Designing a minibinder against a Parcubacteria glutamyl-tRNA amidotransferase

The target is a glutamyl-tRNA amidotransferase from the Parcubacteria group, and the chain shown may be only one domain of it.

Target sequence: MALYDTIRQDMTNALKQKDEFRLGVLRMLVAALQNQEIEKHAKLVKSGKEPEPLNDEEVMAVIDRETKKRKEVAMGYEQAGRPDASSQEFAEAKILQMYLPERMHGDELRFAVKALYESVPETDRLQFGKVMQKISENLRGKADMSEVSVVLRELMQAR

Starting binder, 80 residues: MFEFLEAAVRAAAEAVRRGGSPERERDFKEFAERFRRKVRGARSPEQYQDAEIYFRFLARYYRIPGADEVLDLFRRYVRQ

In silico complex, binder last:
Amino acid sequence: MALYDTIRQDMTNALKQKDEFRLGVLRMLVAALQNQEIEKHAKLVKSGKEPEPLNDEEVMAVIDRETKKRKEVAMGYEQAGRPDASSQEFAEAKILQMYLPERMHGDELRFAVKALYESVPETDRLQFGKVMQKISENLRGKADMSEVSVVLRELMQAR
Amino acid sequence: MFEFLEAAVRAAAEAVRRGGSPERERDFKEFAERFRRKVRGARSPEQYQDAEIYFRFLARYYRIPGADEVLDLFRRYVRQ
């Protein structure tokens, strides 16, 4: 089932269950998705093409943007000494993040990068590009490649 | 209270419309609705401050012309 359809179904379920908090979050997400669809449609018409719905990658991009906005507002509330308001914004972000694929971060990422580095033949371990190619083949879709690059550089510099 | 708030939000929405894309205007309407809800639900000075903080973030994020005037009017209203 397409991600957009899953979100719409979850919004309907939140309404039926009278889960006002989740319903409010998902309504705002659907509104943001509708805005993105209007923009995509306008670009396609301008290019002489038929309208297309958002694909899953485009839906995930909207979710990621909406998540980041809420986290930034939450940090603003923390800095202003408003933890109740901050916690509410983080709770909204958490609902949105449930639709994003889980990615490796922190120590999990470092462990995976180190294990893959050690699996590279010794003759290639000094060549950042060859090591990075091997690692990216194994971690594509599971980690942010810019984070992987940073971790790998740190590992190779540590000797 | 609501007449003043609605006039201020309407003025900000028109400024966004004049300065930009339909995408910015649609995004602004979404955030403005959330701002309205925070103000309607506020019962304490701290909750009104939360609404002000939210609008300040919104104004900076969307680079809304005239946002400082809206904030000044809102602050005067809350102090009454």
């Amino acid at each position: 089932m397409a991600l957009y359809d899953t979100i719409r179904q979850d919004m309907t379920n939140a309404l039926k269950q009278k889960d006002e908090f989740r319903l409010g979050v998902l309504r705002m997400l659907v509104a943001a998705l509708q805005n993105q669809e209007i923009e995509k449609h306008a670009k396609l018409v301008k290019s002489g093409k038929e309208p297309e719905p958002l694909n899953d990658e485009e839906v995930m991009a909207v979710i990621d943007r909406e998540t980041k906005k809420r986290k930034e507002v939450a940090m603003g509330y923390e800095q202003a000494g408003r933890p109740d308001a901050s916690s509410q914004e983080f709770a909204e972000a958490k609902i949105l993040q449930m639709y994003l694929p889980e990615r490796m971060h922190g120590d999990e990422l470092r462990f995976a990068v180190k294990a893959l580095y050690e699996s590279v033949p010794e003759t290639d371990r000094l060549q950042f590009g060859k090591v990075m190619q091997k690692i990216s083949e194994n971690l594509r879709g599971k980690a942010d490649m810019s984070e992987v690059s940073v971790v790998l550089r740190e590992l190779m510099q540590a000797r | 209270m609501f007449e003043f708030l609605e006039a201020a939000v309407r003025a900000a929405a028109e400024a966004v419309r004049r300065g930009g894309s339909p995408e910015r205007e649609r995004d602004f309407k979404e955030f403005a609705e959330r701002f309205r809800r925070k103000v309607r639900g506020a019962r304490s000075p701290e909750q009104y401050q939360d609404a002000e903080i939210y609008f300040r973030f919104l104004a900076r994020y969307y680079r809304i012309p005239g946002a400082d005037e809206v904030l000044d009017l809102f602050r005067r209203y809350v102090r009454q």

The structures described here, and every gain or loss in binding, are the output of computational models; none of it has been measured.

The first variant is Y54->E. Y54 lies on helix 3 of the binder, and the model places the starting design on the target without any confidence, so no contact can be assigned to this tyrosine. Judged against the parent sequence, Y54->E confers diminished predicted binding to the target. The variant has no reliable placement either. The change swaps a large aromatic side chain for a smaller, negatively charged one, and losing that aromatic surface may be what costs it. The parent sequence stays as it was.

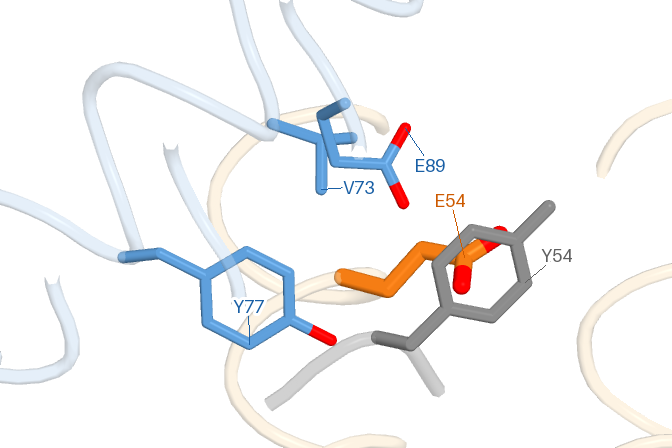
Close-up of Y54->E, with the old side chain in gray, the new one in orange and target residues V73, Y77 and E89 in blue. These views use one predicted model apiece and draw its polar contacts as dashes; the text counts only contacts that most of the models share.

The next variant, E30->K, moves to helix 2 and reverses a charge. As before, the parent sequence offers no dependable contact for E30. It is through E30->K that the binder is modified, and its predicted affinity for the target falls. Lysine at this position has no trustworthy contact in the model, so the contacts do not explain the result. The starting sequence remains the parent.

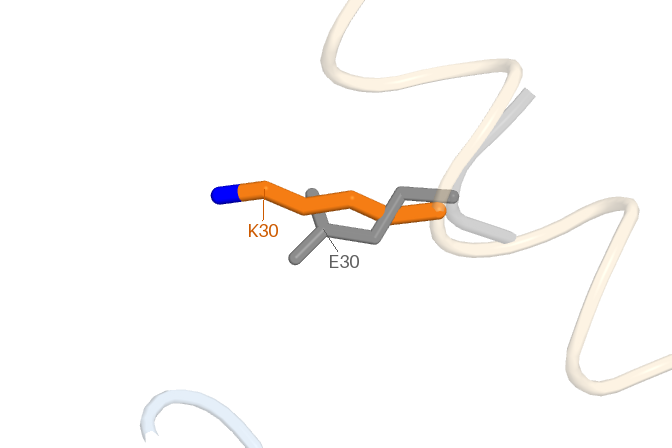
Close-up of E30->K, with the old binder laid onto the new pose; no target residue is close enough to be drawn.

Two changes come together in E23->Q/I53->M. E23 is near the start of helix 2 and I53 is on helix 3; neither has an assignable contact in the parent sequence. When you put E23->Q/I53->M into the binder, predicted affinity for the target falls. The variant is still not placed with confidence. Both substitutions are modest, one removing a charge and the other exchanging one hydrophobic side chain for another, and this variant cannot say which matters. Neither change is kept.

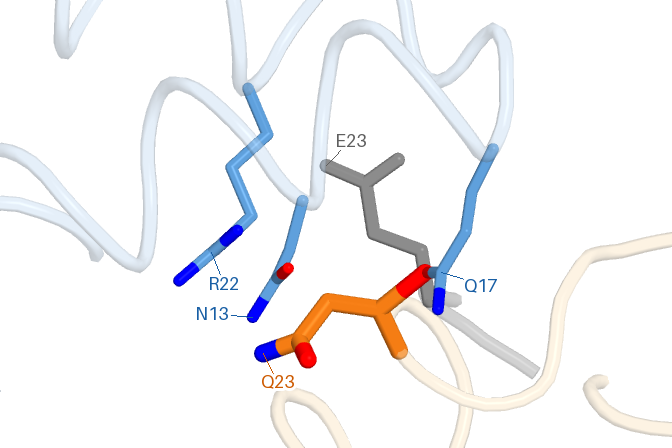
Close-up of E23->Q/I53->M, with the old binder laid onto the new pose and target residues N13, Q17 and R22 drawn.

D50->P puts a proline within helix 3, where the parent sequence has an aspartate whose contacts are not yet resolved. Here's the takeaway for D50->P: predicted binding deteriorates. No confident placement emerges. Proline is a poor fit inside a helix, so a disturbed helix 3 is a reasonable inference, and the aspartate's negative charge is lost as well. The parent sequence keeps D50.

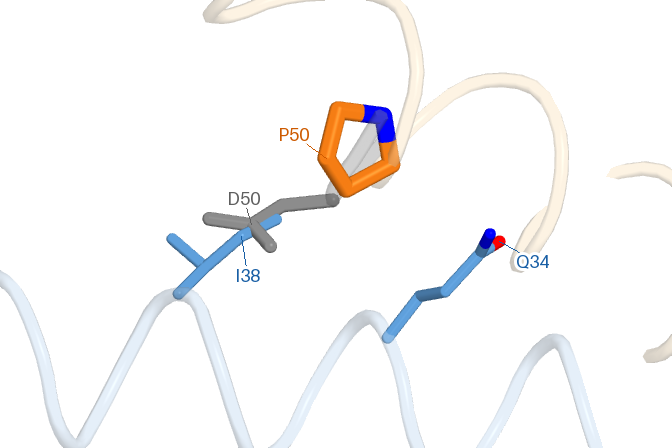
Close-up of D50->P, with the old binder laid onto the new pose and target residues Q34 and I38 drawn.

E30->Y/I53->Y places a tyrosine on each of the two helices. Position 30 on helix 2 gives up a charge for an aromatic ring, and position 53 on helix 3 trades a compact hydrophobic residue for a bulkier one with a polar end. The parent sequence still shows no reliable contact at either site. The predicted interaction between the target and the E30->Y/I53->Y variant suffers. The model does not settle on a placement, and the pair cannot be separated: either tyrosine, or both, could be at fault. Both changes are dropped.

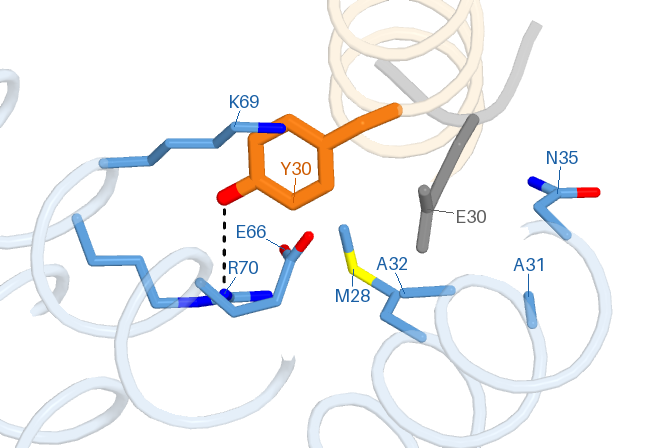
Close-up of E30->Y/I53->Y, with target residues M28, A31, A32, N35, E66, K69 and R70 drawn.

K38->R is a conservative change toward the end of helix 2, keeping the positive charge on a different side chain. K38 has no dependable contact in the parent sequence. Judged against that parent, K38->R confers diminished predicted binding to the target. Since the charge is the same and the variant's placement is uncertain too, the contacts offer no explanation. The lysine stays.

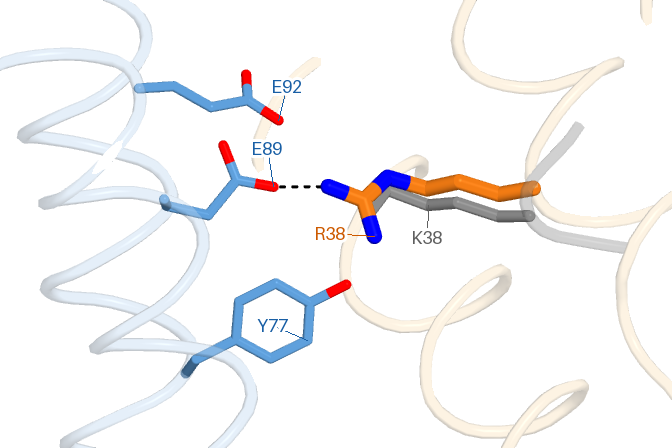
Close-up of K38->R, with target residues Y77, E89 and E92 drawn.

E23->Q now appears by itself on the starting sequence. The change replaces a negatively charged side chain on helix 2 with a neutral, polar one of similar size, and the parent sequence has no confident contact here. It is through E23->Q that the binder is modified, and its predicted affinity for the target rises. Q23 is now modelled in light contact with the target's N35, Q36, E39 and R65. A neutral amide suits such polar neighbors and avoids setting a negative charge beside the target's E39, which may be the reason. Because the same change scored as a loss alongside I53->M, the methionine is the likelier culprit in that earlier pair. E23->Q is carried forward, and the sequence containing it becomes the parent.

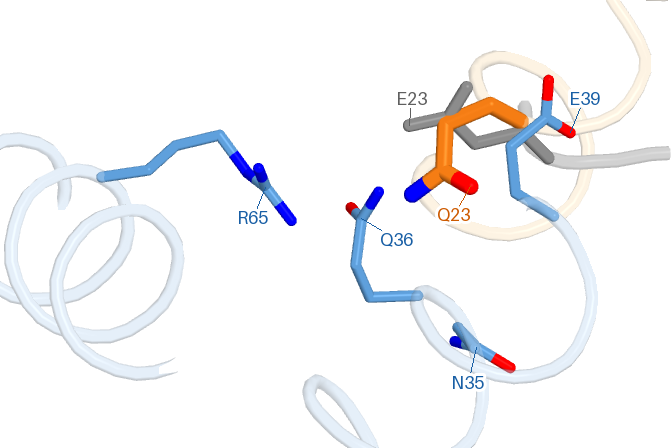
Close-up of E23->Q, with target residues N35, Q36, E39 and R65 drawn.

E30->D returns to the middle of helix 2. In the new parent sequence, E30 makes slight contact with the target's A31 and N35, and aspartate would keep its charge on a shorter side chain. When you put E30->D into the binder, predicted affinity for the target falls. The confident placement is lost, so D30 has no contact to report. A shorter side chain that is still charged probably reaches the target less well and gains nothing from the alanine. E30 is retained.

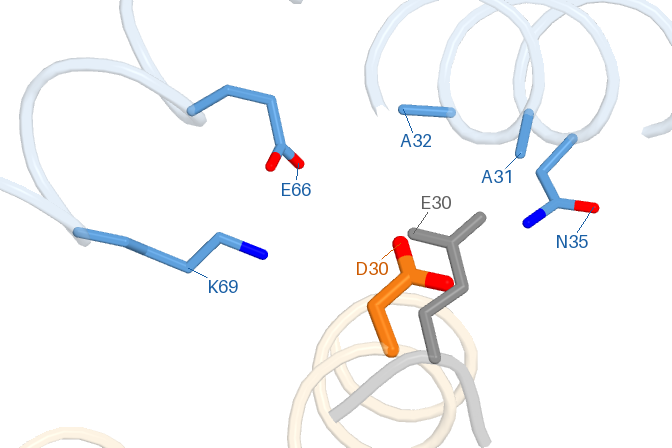
Close-up of E30->D, with target residues A31, A32, N35, E66 and K69 drawn.

E30->V changes the same glutamate, with its slight contacts to the target's A31 and N35, into a small hydrophobic residue. Here's the takeaway for E30->V: predicted binding improves. V30 packs against the target's A31, while the binder's I53 loses its packing on the target's A80. The likely gain is that a nonpolar side chain suits an alanine better than a charged one does. The change is kept, and the parent sequence now carries Q23 and V30.

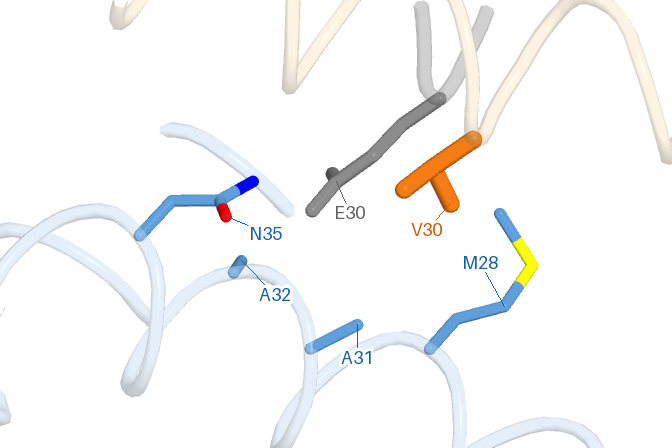
Close-up of E30->V, with target residues M28, A31, A32 and N35 drawn.

E46->W is a change near the start of helix 3. In the parent sequence, E46 packs against the target's R82, and tryptophan would put a large aromatic ring there instead. The predicted interaction between the target and the E46->W variant suffers badly. The model no longer finds a confident placement. The bulk of the rigid ring may be hard to accommodate, though without a dependable pose this stays tentative. The parent sequence keeps E46.

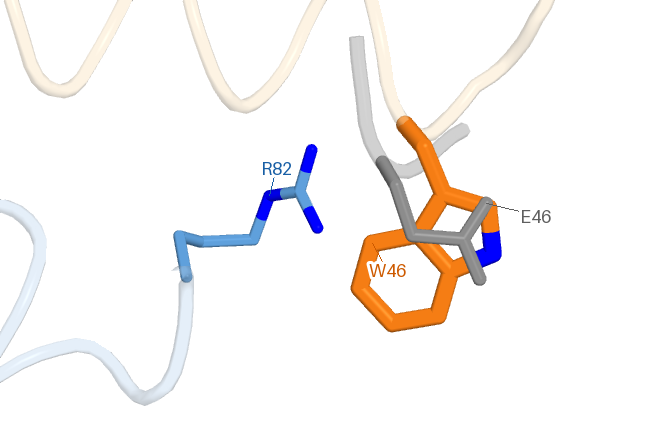
Close-up of E46->W, with target residue R82 drawn.

R26->W also introduces a tryptophan, this time on helix 2. The parent's R26 packs against the target's N35 and I38. Judged against the parent sequence, R26->W confers greatly diminished predicted binding to the target. Here too the confident placement disappears. The change removes a long, flexible, charged side chain and brings in a bulky, rigid one, which probably cannot lie along the same polar and hydrophobic pair. R26 stays.

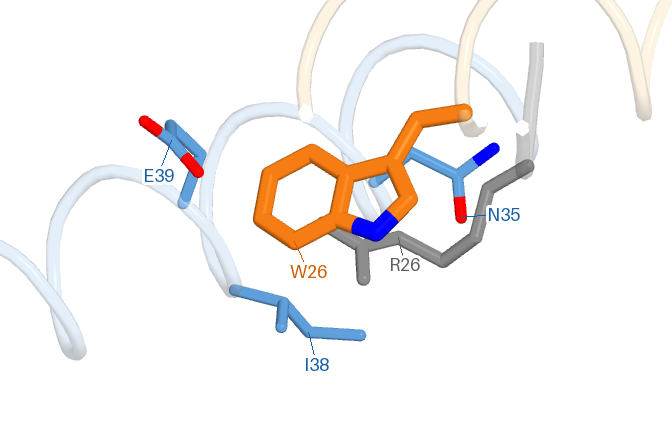
Close-up of R26->W, with target residues N35, I38 and E39 drawn.

V30->L enlarges the hydrophobic side chain at position 30, where the parent's V30 packs against the target's A31. It is through V30->L that the binder is modified, and its predicted affinity for the target rises. L30 packs against three target residues, M28, A31 and A32. Elsewhere, the binder's D27 loses its salt bridge with the target's K69, along with an unfavorable closeness to the target's E66. The larger nonpolar surface probably accounts for the gain. L30 replaces V30 in the parent sequence.

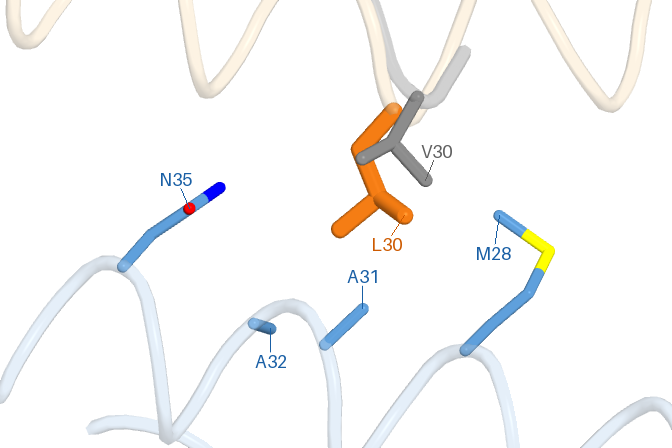
Close-up of V30->L, with target residues M28, A31, A32 and N35 drawn.

D50->Q goes back to helix 3, where the model now gives the aspartate several roles. D50 forms a salt bridge with the target's R82, packs against the target's Y77 and hydrogen-bonds to that tyrosine through its own backbone. Glutamine is polar and slightly longer but has no charge. When you put D50->Q into the binder, predicted affinity for the target falls steeply. The placement is no longer confident. A neutral side chain cannot form the salt bridge with R82, which is the plainest explanation. D50 is retained.

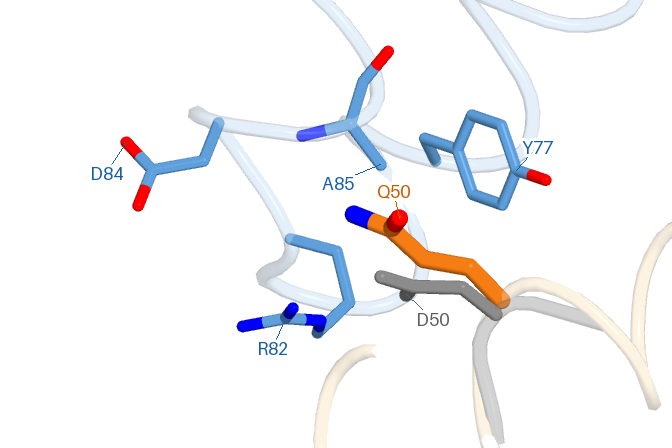
Close-up of D50->Q, with the variant laid onto the earlier design's pose and target residues Y77, R82, D84 and A85 drawn.

R26->L tries a smaller, nonpolar side chain at position 26. The parent's R26 packs against the target's N35 and I38, and its backbone hydrogen-bonds to N35. Here's the takeaway for R26->L: predicted binding deteriorates. L26 still packs against N35, but the backbone hydrogen bond and the contact with I38 are gone. Leucine is shorter than arginine and uncharged, so it probably covers less of this partly polar patch. The parent sequence is unchanged.

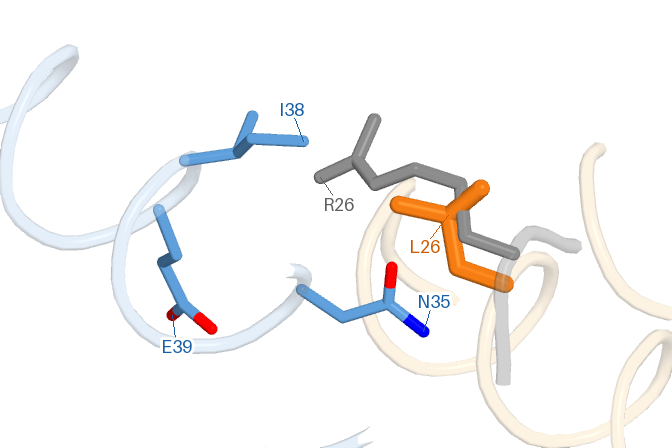
Close-up of R26->L, with target residues N35, I38 and E39 drawn.

F57->Y adds a hydroxyl group to an aromatic residue on helix 3. In the parent sequence, F57 packs against the target's E72 and V73. The predicted interaction between the target and the F57->Y variant is essentially unaffected. Y57 packs against the target's G76 instead. The aromatic ring is preserved, and the exchange of one set of packing contacts for another appears to balance out. With no gain to carry forward, F57 remains.

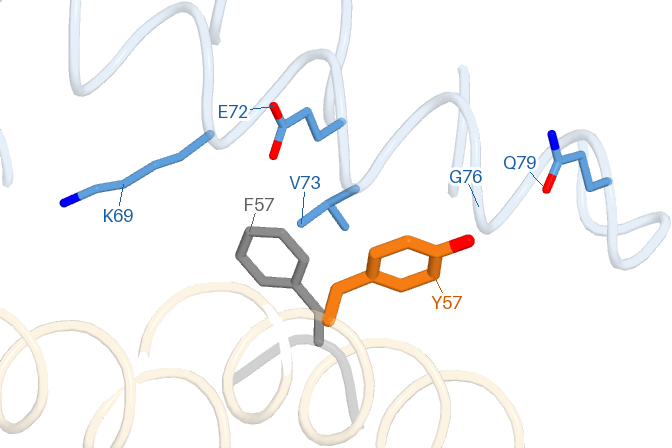
Close-up of F57->Y, with target residues K69, E72, V73, G76 and Q79 drawn.

K38->E reverses the charge toward the end of helix 2. The parent's K38 forms a salt bridge with the target's E89. Judged against the parent sequence, K38->E confers much diminished predicted binding to the target. No confident placement survives. Glutamate would turn an attraction to E89 into a repulsion, which is the likely cause. K38 stays in the parent sequence.

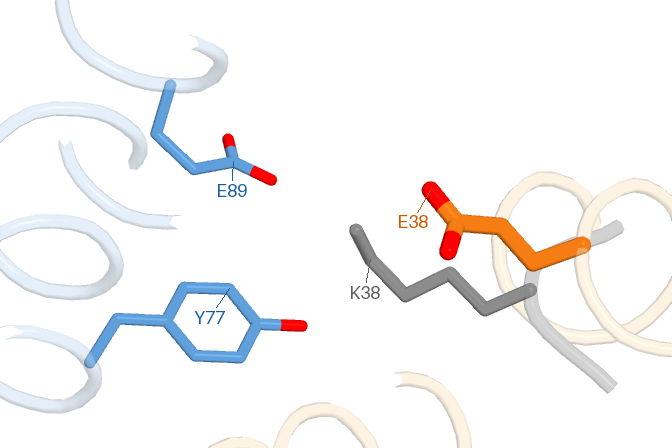
Close-up of K38->E, with target residues Y77 and E89 drawn.

F31->D/K38->Q combines two changes on helix 2. The parent's F31 packs against the target's K69, and its K38 forms the salt bridge with the target's E89. It is through F31->D/K38->Q that the binder is modified, and its predicted affinity for the target rises strongly. D31 forms a salt bridge with K69, although it also sits near the target's like-charged E66, and Q38 hydrogen-bonds to the target's Y77. The binder's Q49 now packs against the target's R82, while its R34 gives up packing on M28, a salt bridge with E92 and an unfavorable closeness to R70. Matching a negative charge to K69 is a plausible contributor, but the two changes are never tested apart, so neither can take the credit. Both are carried forward in the parent sequence.

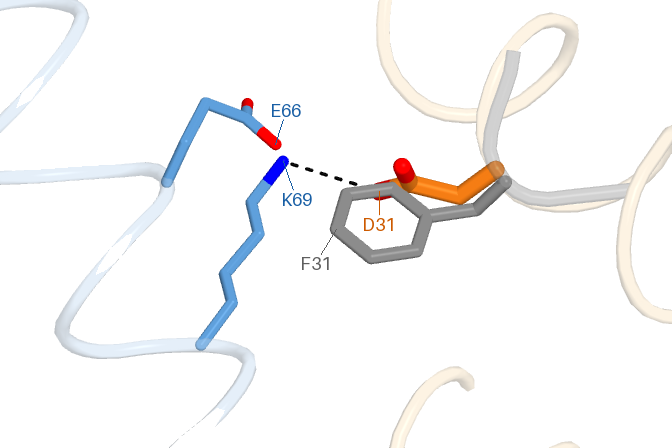
Close-up of F31->D/K38->Q, with target residues E66 and K69 drawn.

E46->R reverses the charge at the position where the parent's E46 packs against the target's R82. When you put E46->R into the binder, predicted affinity for the target holds. R46 still packs against R82 despite their like charges, and the binder's R34 gains a hydrogen bond to the target's Y77. The new hydrogen bond may offset the repulsion. The parent sequence keeps E46.

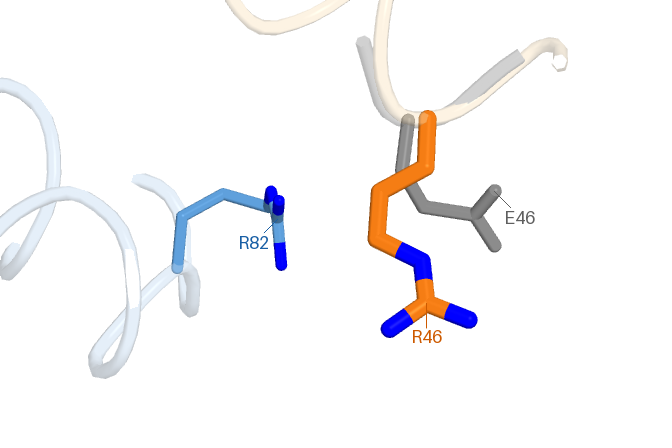
Close-up of E46->R, with target residue R82 drawn.

The best design overall is therefore the F31->D/K38->Q variant, which differs from the starting binder by E23->Q, E30->L, F31->D and K38->Q. Its predicted binding is far better than that of the start, and the model places it on the target with confidence.

Final binder: MFEFLEAAVRAAAEAVRRGGSPQRERDFKLDAERFRRQVRGARSPEQYQDAEIYFRFLARYYRIPGADEVLDLFRRYVRQ

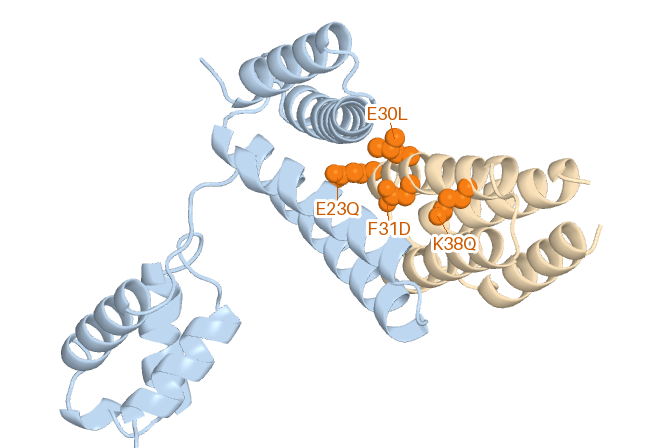
The whole final complex, with the target in pale blue, the binder in pale orange and the side chains that differ from the start as orange spheres.

The predictions favor a binder that meets this target with two helices, each doing a different job. On helix 2, position 30 faces the target's M28, A31 and A32 and favors a nonpolar side chain: valine improves on glutamate, and leucine improves on valine. Lysine and aspartate both fare worse there, and tyrosine fails in a pair that leaves its own effect unknown. Position 23 favors neutral glutamine near the target's Q36 and E39. Position 26 favors arginine, which in the final model contacts N35 and I38 and forms a salt bridge with E39; leucine and tryptophan are both predicted to weaken binding.

Positions 31 and 38 call for more caution. Aspartate facing the target's K69 and glutamine near its Y77 arrive together in the strongest design, so their separate worth is unknown. At position 38, a negative charge near the target's E89 is the thing to avoid. Arginine also scores worse there, but that result comes from the starting design, before any confident placement.

On helix 3, position 50 favors aspartate, which pairs with the target's R82 and contacts Y77; neither glutamine nor proline replaces it. Position 57 needs an aromatic ring against the target's helix, and phenylalanine and tyrosine serve about equally. Position 54 also favors its tyrosine, which packs against V73 in the final model, over glutamate. Position 53 is best left as isoleucine, packed against Y77 and A80, though its alternatives were tried only in pairs. Position 46 tolerates either charge beside R82 but not tryptophan.

In short, the predictions favor nonpolar side chains over the target's alanines, negative charges opposite its K69 and R82, and aromatic rings along helix 3. They disfavor charge at position 30, tryptophan at positions 26 and 46, and the loss of the aspartate at position 50.